Biochemist: What are the two sequences?

Structural biologist: The target is dihydrofolate reductase: MTTARVRYYTATTLDGYLADQHDSLDWLLTQPIDEDGAMNYGSFIEEIGAMVMGYTTYAWLLEHEVGDGKPWPYDIPCFVFTHRDLAPVADSVRIVEGLPADHRSAIVDAAAGKDTWVVGGGDLAAQFADAGLLDEVVVSIAPVTLGAGRPLFPRRFDLELLEVDRNRAFVCARYAVVGPRPVASP

The starting design is a 70-residue minibinder: GIDYLRELIDVANKVVRDEPVSMSEAKRLLRYYYERLTPDERAIVRWAVHFIPPLYAIPKNDLGILNGRQ

Predicted complex (target, then binder):
């Protein structure tokens, strides 16, 4: 295992969703957590030297953080994957297009020996996995099932459990990404 | 009493669904409700704002939520 990893860090429901069919946040926001407990954000972010995100995530940050003159909230180098012709909002932001593999070297260099955080969503994390560039999935699993919604990880992959713990309402798990899981023949 | 977490969630859900709401009013309400949450309720919000895009509307700088750290 290298010291520099590409990691997808997020919360999910027990049945593997990020949001229900109505884009509700109730499943997550009603759960207790210890900010200093297992797989907490503060410890995680200290290991991160680069971030990657899609256009939708970037647009939310622009509209809701940078509006009214507030600064871009992250000093960590950030790669935004989009086909749109956008100006970066800050010196730490790079607008890129194409596939994760096209930018591997630039991301590794920007991370400066630290890990890379795939902020999301699940489609971008899946693209990194498809390229063989996603090393870990780190999830905090809420005690909720939704039955349908936006999937955590819309790909078929084998994982290996590396670490598991409890943080109040959540089961927190770190998995290595092993490789694609073939579709069974009929 | 008022369930401020429920109210915060309701505003956040409206933003997520792109319902007709003034964004300046939504941000004002989110700040108002956040400041009235219990410490446990604030903990989940402070954690989730880093990886749940609609919650990026909560004004982290004004609430002492450290960029890139917490």
């Amino acid at each position: 295992m290298t010291t520099a990893r590409v990691r997808y860090y997020t919360a999910t429901t027990l049945d593997g969703y990020l949001a229900d069919q109505h884009d509700s946040l109730d499943w997550l926001l009603t759960q207790p957590i210890d900010e200093d407990g297992a797989m907490n954000y503060g410890s995680f972010i200290e290991e991160i030297g680069a971030m990657v995100m899609g256009y939708t995530t970037y647009a939310w940050l622009l509209e809701h953080e940078v509006g009214d003159g507030k600064p871009w909230p992250y000093d960590i180098p950030c790669f935004v994957f989009t086909h749109r012709d956008l100006a970066p909002v800050a010196d730490s932001v790079r607008i890129v297009e194409g596939l994760p593999a096209d930018h591997r070297s630039a991301i590794v260099d920007a991370a400066a020996g630290k890990d890379t955080w795939v902020v999301g969503g699940g489609d971008l994390a899946a693209q990194f996995a498809d390229a063989g560039l996603l090393d870990e999935v780190v999830v905090s699993i809420a005690p909720v099932t939704l039955g349908a919604g936006r999937p955590l990880f819309p790909r078929r992959f084998d994982l290996e459990l590396l670490e598991v713990d409890r943080n109040r309402a959540f089961v927190c798990a770190r998995y290595a990404v092993v490789g694609p899981r073939p579709v069974a023949s009929p | 009493g008022i369930d401020y977490l429920r109210e915060l969630i309701d505003v956040a859900n409206k933003v997520v669904r792109d319902e007709p709401v003034s964004m300046s009013e939504a941000k004002r309400l989110l700040r108002y409700y956040y400041e009235r949450l219990t410490p446990d309720e604030r903990a989940i919000v402070r954690w989730a704002v880093h990886f749940i895009p609609p919650l990026y509307a909560i004004p982290k700088n004004d609430l002492g939520i450290l960029n890139g750290r917490q």

Biochemist: What does the site look like?

Structural biologist: The target presents a hydrophobic stretch at L25, L28 and L29, a strand surface including Y9, A11 and F170, and a helix bearing W60 and H64. Acidic D26, E35 and E65 also lie at the site. All structures and binding effects here are computational predictions, with no experimental measurements behind them.

Biochemist: What happens with R6->S, in the binder's first helix?

Structural biologist: Predicted affinity is essentially unchanged. R6 forms a salt bridge with target D26, whereas serine makes no lasting contact, and binder N13 also loses its hydrogen bond to D26. That salt bridge appears dispensable. The starting sequence remains the working design.

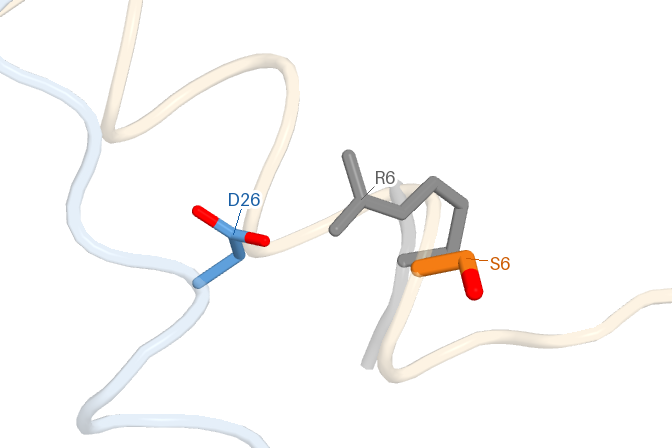
R6->S beside target D26, with the old side chain gray, the new one orange and target residues blue. Throughout, dashed lines are the polar contacts of just the one model drawn; the text goes by what most predictions agree on, which may be fewer bonds.

Biochemist: And P54->I, in the fourth helix?

Structural biologist: The modelled interface holds about level, so proline stays. Isoleucine keeps proline's contact with target W60 and adds H64. Binder Y56 gains a hydrogen bond to target Y74, but other contacts go, including the salt bridge from binder D62 to target K70. Gains and losses may cancel.

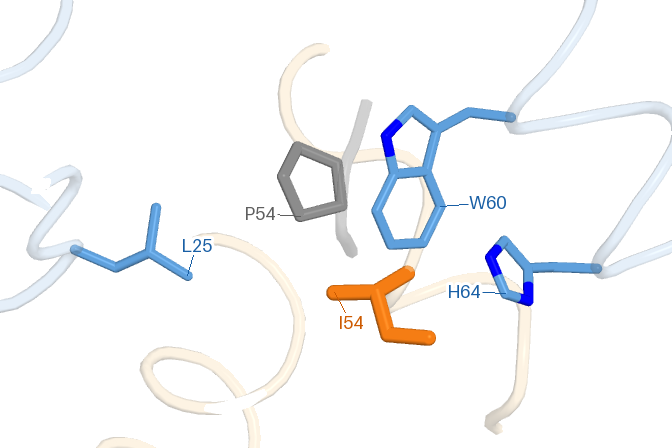
P54->I with target L25, W60 and H64.

Biochemist: What about R46->Q, in the third helix?

Structural biologist: There is little change in predicted affinity, and arginine stays. It rests against target E35 and pairs with its charge, while neutral glutamine only grazes it. Binder A43 loses E35 too, so this acid seems to contribute little.

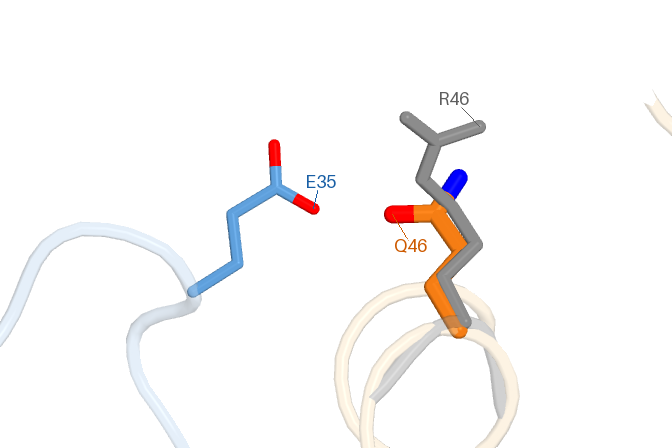
R46->Q beside target E35.

Biochemist: How does K14->A fare, in the first helix?

Structural biologist: Predicted affinity rises, and this mutant becomes the working design. Neither side chain has a persistent target contact, and binder N13 loses its contact with target S24, so the contacts don't explain the gain. Alanine favors helices and might stabilize the binder itself.

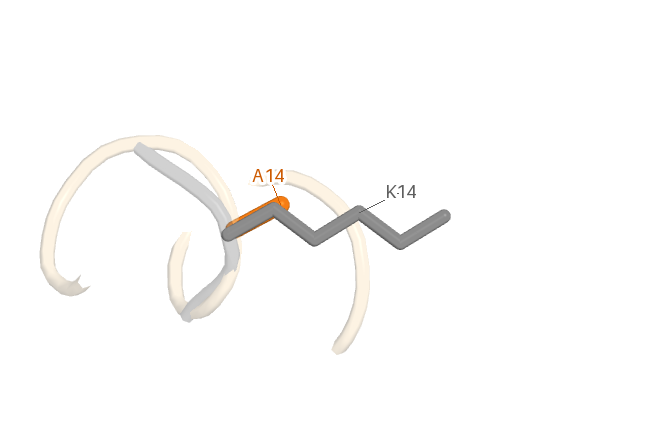
K14->A, with no target residue near enough to draw.

Biochemist: What does F51->Y do, in the third helix?

Structural biologist: The modelled interface deteriorates sharply, so phenylalanine stays. F51 lies against target Y9, T10, A11 and W117. Tyrosine hydrogen-bonds to Y9 and makes a backbone hydrogen bond with T10, but loses W117, while binder I44 loses target L28. The extra hydroxyl probably fits poorly here, and new hydrogen bonds need not repay disturbed packing.

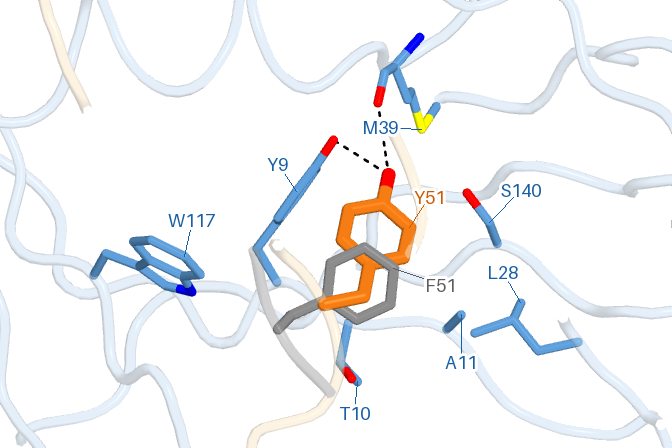
F51->Y among target residues including Y9, T10, A11 and W117.

Biochemist: And I44->F, in the same helix?

Structural biologist: Predicted affinity falls steeply, and the replacement is dropped. Isoleucine nestles among target L28, L29, I33 and F170, while phenylalanine keeps only the leucines. Binder N13 also loses its hydrogen bonds to target D26 and the L25 backbone. The ring is hydrophobic, but its size and shape seem to be a poor match.

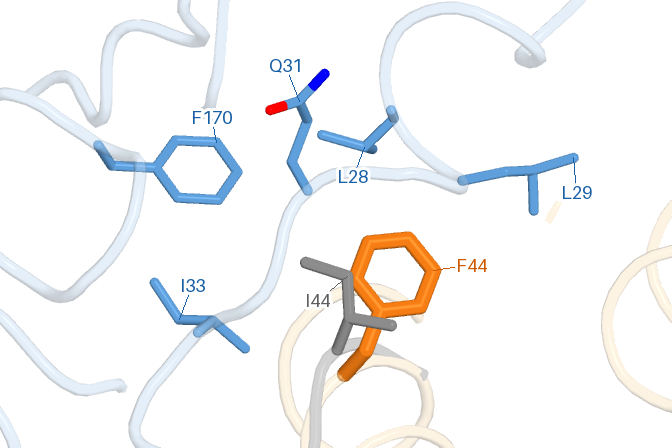
I44->F with target L28, L29, Q31, I33 and F170.

Biochemist: What comes of I9->W, in the first helix?

Structural biologist: The modelled interface deteriorates, and isoleucine stays. In the working design it touches target L29, and tryptophan touches D26 as well. However, binder R6 loses its salt bridge and N13 its hydrogen bonds to D26 and the L25 backbone. The large ring may unsettle this helix against the target.

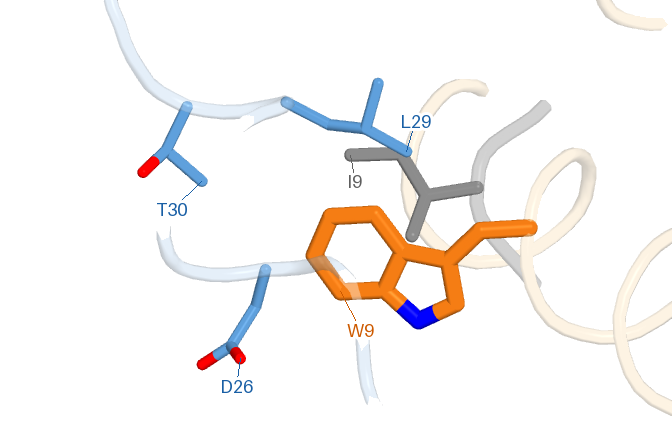
I9->W beside target D26, L29 and T30.

Biochemist: How about R69->H, near the binder's C-terminus?

Structural biologist: Predicted affinity hardly moves. Arginine has no stable partner at this stage, while histidine leans against target D75. A contact from a probably flexible tail seems to add little, and the working design keeps arginine.

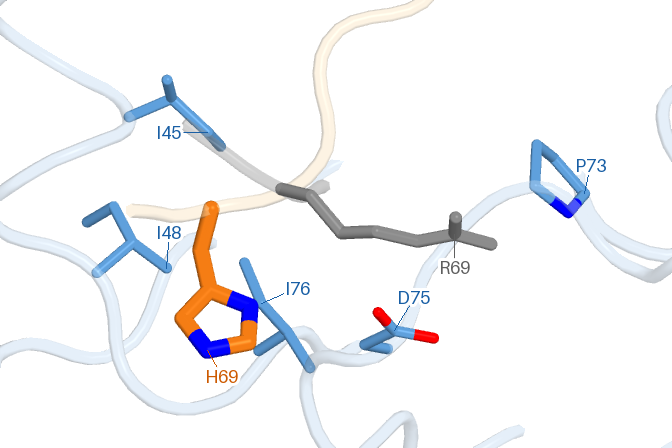
R69->H with nearby target residues including P73 and D75.

Biochemist: And V21->E, in the loop after the first helix?

Structural biologist: The modelled interface improves, and E21 joins A14 in the working design. Neither valine nor glutamate holds a target contact. Elsewhere, binder K27 gains a hydrogen bond to target H64, N13 regains target S24 and I52 reaches target L25, although binder A48 loses target L28 and K60 loses a backbone hydrogen bond with target E65. The benefit looks indirect, perhaps because glutamate suits a solvent-facing loop.

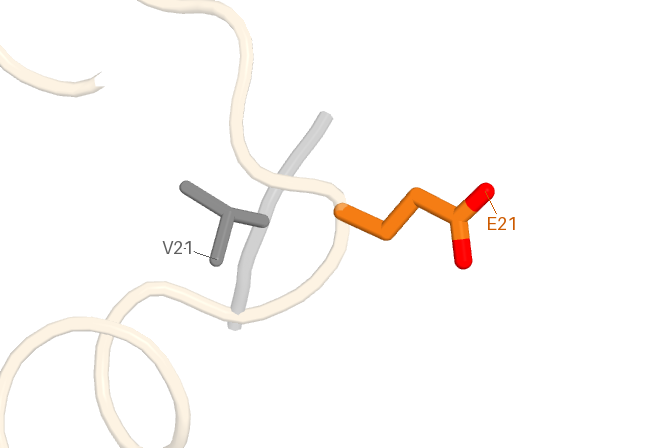
V21->E, with no target residue close enough to show.

Biochemist: What does I44->R give?

Structural biologist: Predicted affinity falls, so isoleucine is retained. Arginine hydrogen-bonds to the target's L29 backbone and lies along L29, Q31, P32 and I33, but gives up isoleucine's contacts with L28 and F170. Like phenylalanine, it seems unable to reproduce that compact hydrophobic fit.

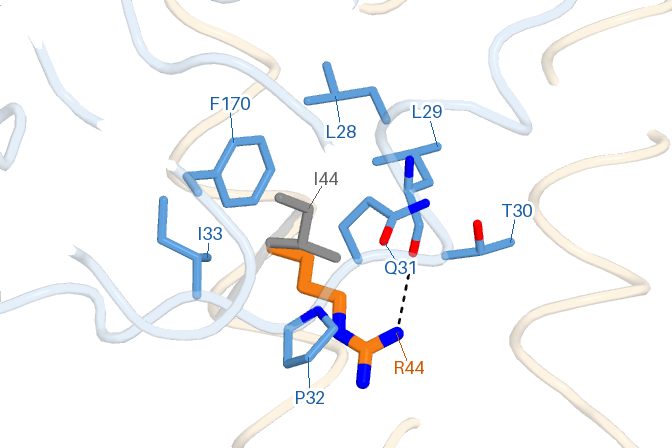
I44->R with target residues including L28, L29, I33 and F170.

Biochemist: What about A57->T, in the fourth helix?

Structural biologist: Here the modelled interface deteriorates, and alanine stays. A57 sits against target H64, whereas threonine meets E65 and makes a backbone hydrogen bond there. Binder V15 loses target W60, and I44 trades target L28 and I33 for Q31 and P32. The larger, branched side chain may shift the whole binder.

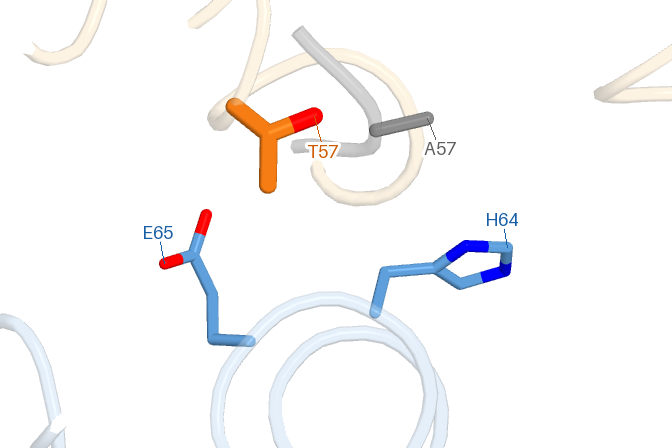
A57->T near target H64 and E65, with the old binder overlaid on the new pose.

Biochemist: And N61->Y, in the loop beyond that helix?

Structural biologist: Predicted affinity stays much the same, and the replacement is not adopted. Asparagine has no regular partner, while tyrosine spreads across target K70, P71 and P73. Covering this loop apparently brings little net benefit.

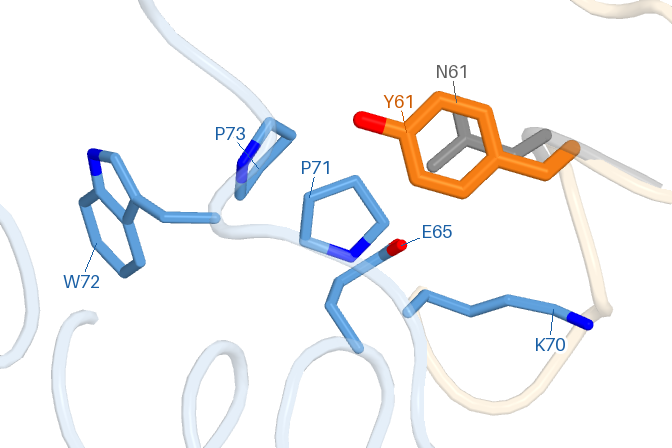
N61->Y with target residues including K70, P71 and P73.

Biochemist: How does I44->Y fare?

Structural biologist: The modelled interface deteriorates severely, and isoleucine remains. No reliable bound arrangement emerges, so I can't say what replaces its contacts with target L28, L29, I33 and F170. Together with the phenylalanine mutant, this suggests that the pocket accommodates rings poorly.

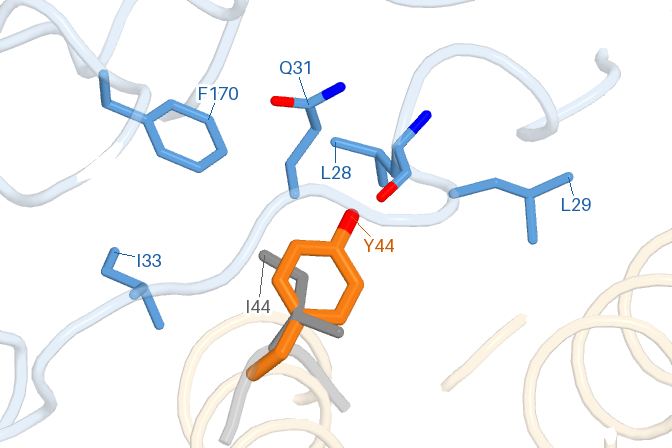
I44->Y with target L28, L29, Q31, I33 and F170.

Biochemist: What happens with H50->V, in the third helix?

Structural biologist: Predicted affinity falls a long way, so histidine stays. Both residues touch target Y41, and valine adds W117. Yet binder I44 slips from target L28, I33 and F170 toward Q31 and P32. Histidine may help position the helix, which valine, with its lower helix propensity, could distort.

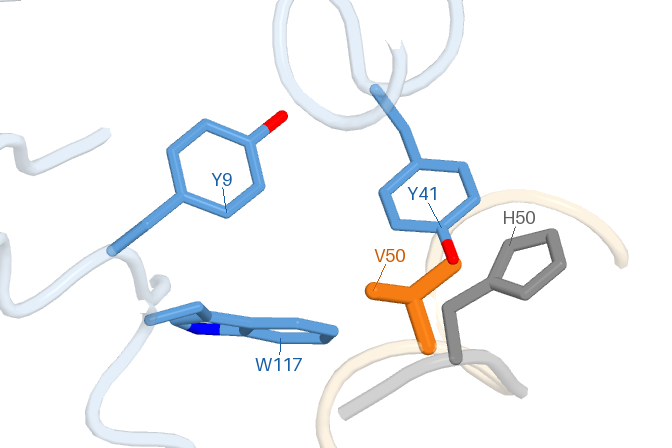
H50->V with target Y9, Y41 and W117.

Biochemist: And V15->F, in the first helix?

Structural biologist: The modelled interface deteriorates, and valine is kept. Phenylalanine preserves valine's contact with target W60 and adds H64, but binder P54 loses W60. The ring may crowd a surface the two smaller residues share.

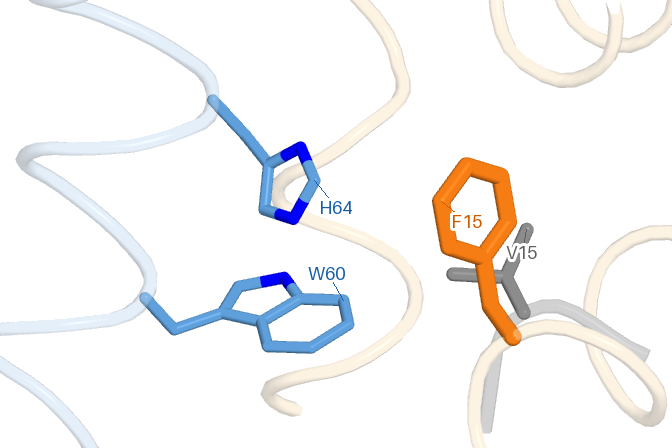
V15->F beside target W60 and H64.

Biochemist: Which design is best overall?

Structural biologist: The one carrying K14->A and V21->E: GIDYLRELIDVANAVVRDEPESMSEAKRLLRYYYERLTPDERAIVRWAVHFIPPLYAIPKNDLGILNGRQ

Its predicted affinity is far above the starting design's, and its interface is modelled with confidence, although neither replacement directly contacts the target.

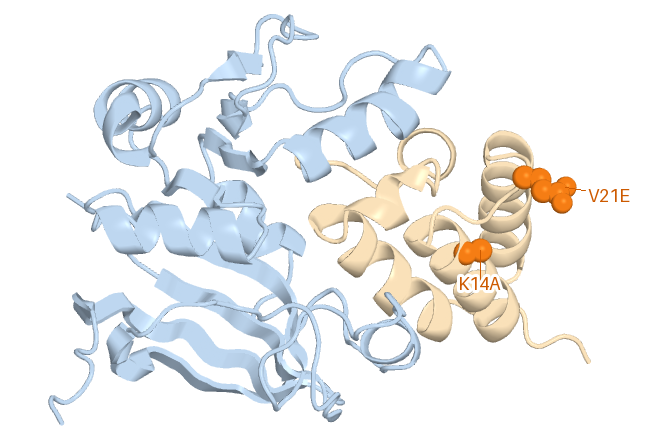
The final complex, with the target pale blue, the binder pale orange and the changed side chains as orange spheres.

Biochemist: So what does this target want from a binder?

Structural biologist: The predictions favor a closely fitted third helix. That means compact, hydrophobic isoleucine at 44 against target L28, L29, I33 and F170, histidine at 50 against target Y41, and phenylalanine at 51 against target Y9, T10, A11 and W117. Binder W47 also meets this surface and hydrogen-bonds to target Y9, though no mutant tests it.

Around that core, they favor modest side chains: binder I9 by target L29, V15 by target W60 and A57 by target H64. Away from the interface, they prefer alanine at 14 and glutamate at 21. The salt bridges from binder R6 and R46 each look dispensable, and the extra contacts tried at 54, 61 and 69 bring no clear gain.

The replacements to avoid are rings or arginine at 44, valine at 50, tyrosine at 51, and added bulk at 9, 15 or 57. In these models, a new contact seldom pays when it disturbs the existing fit.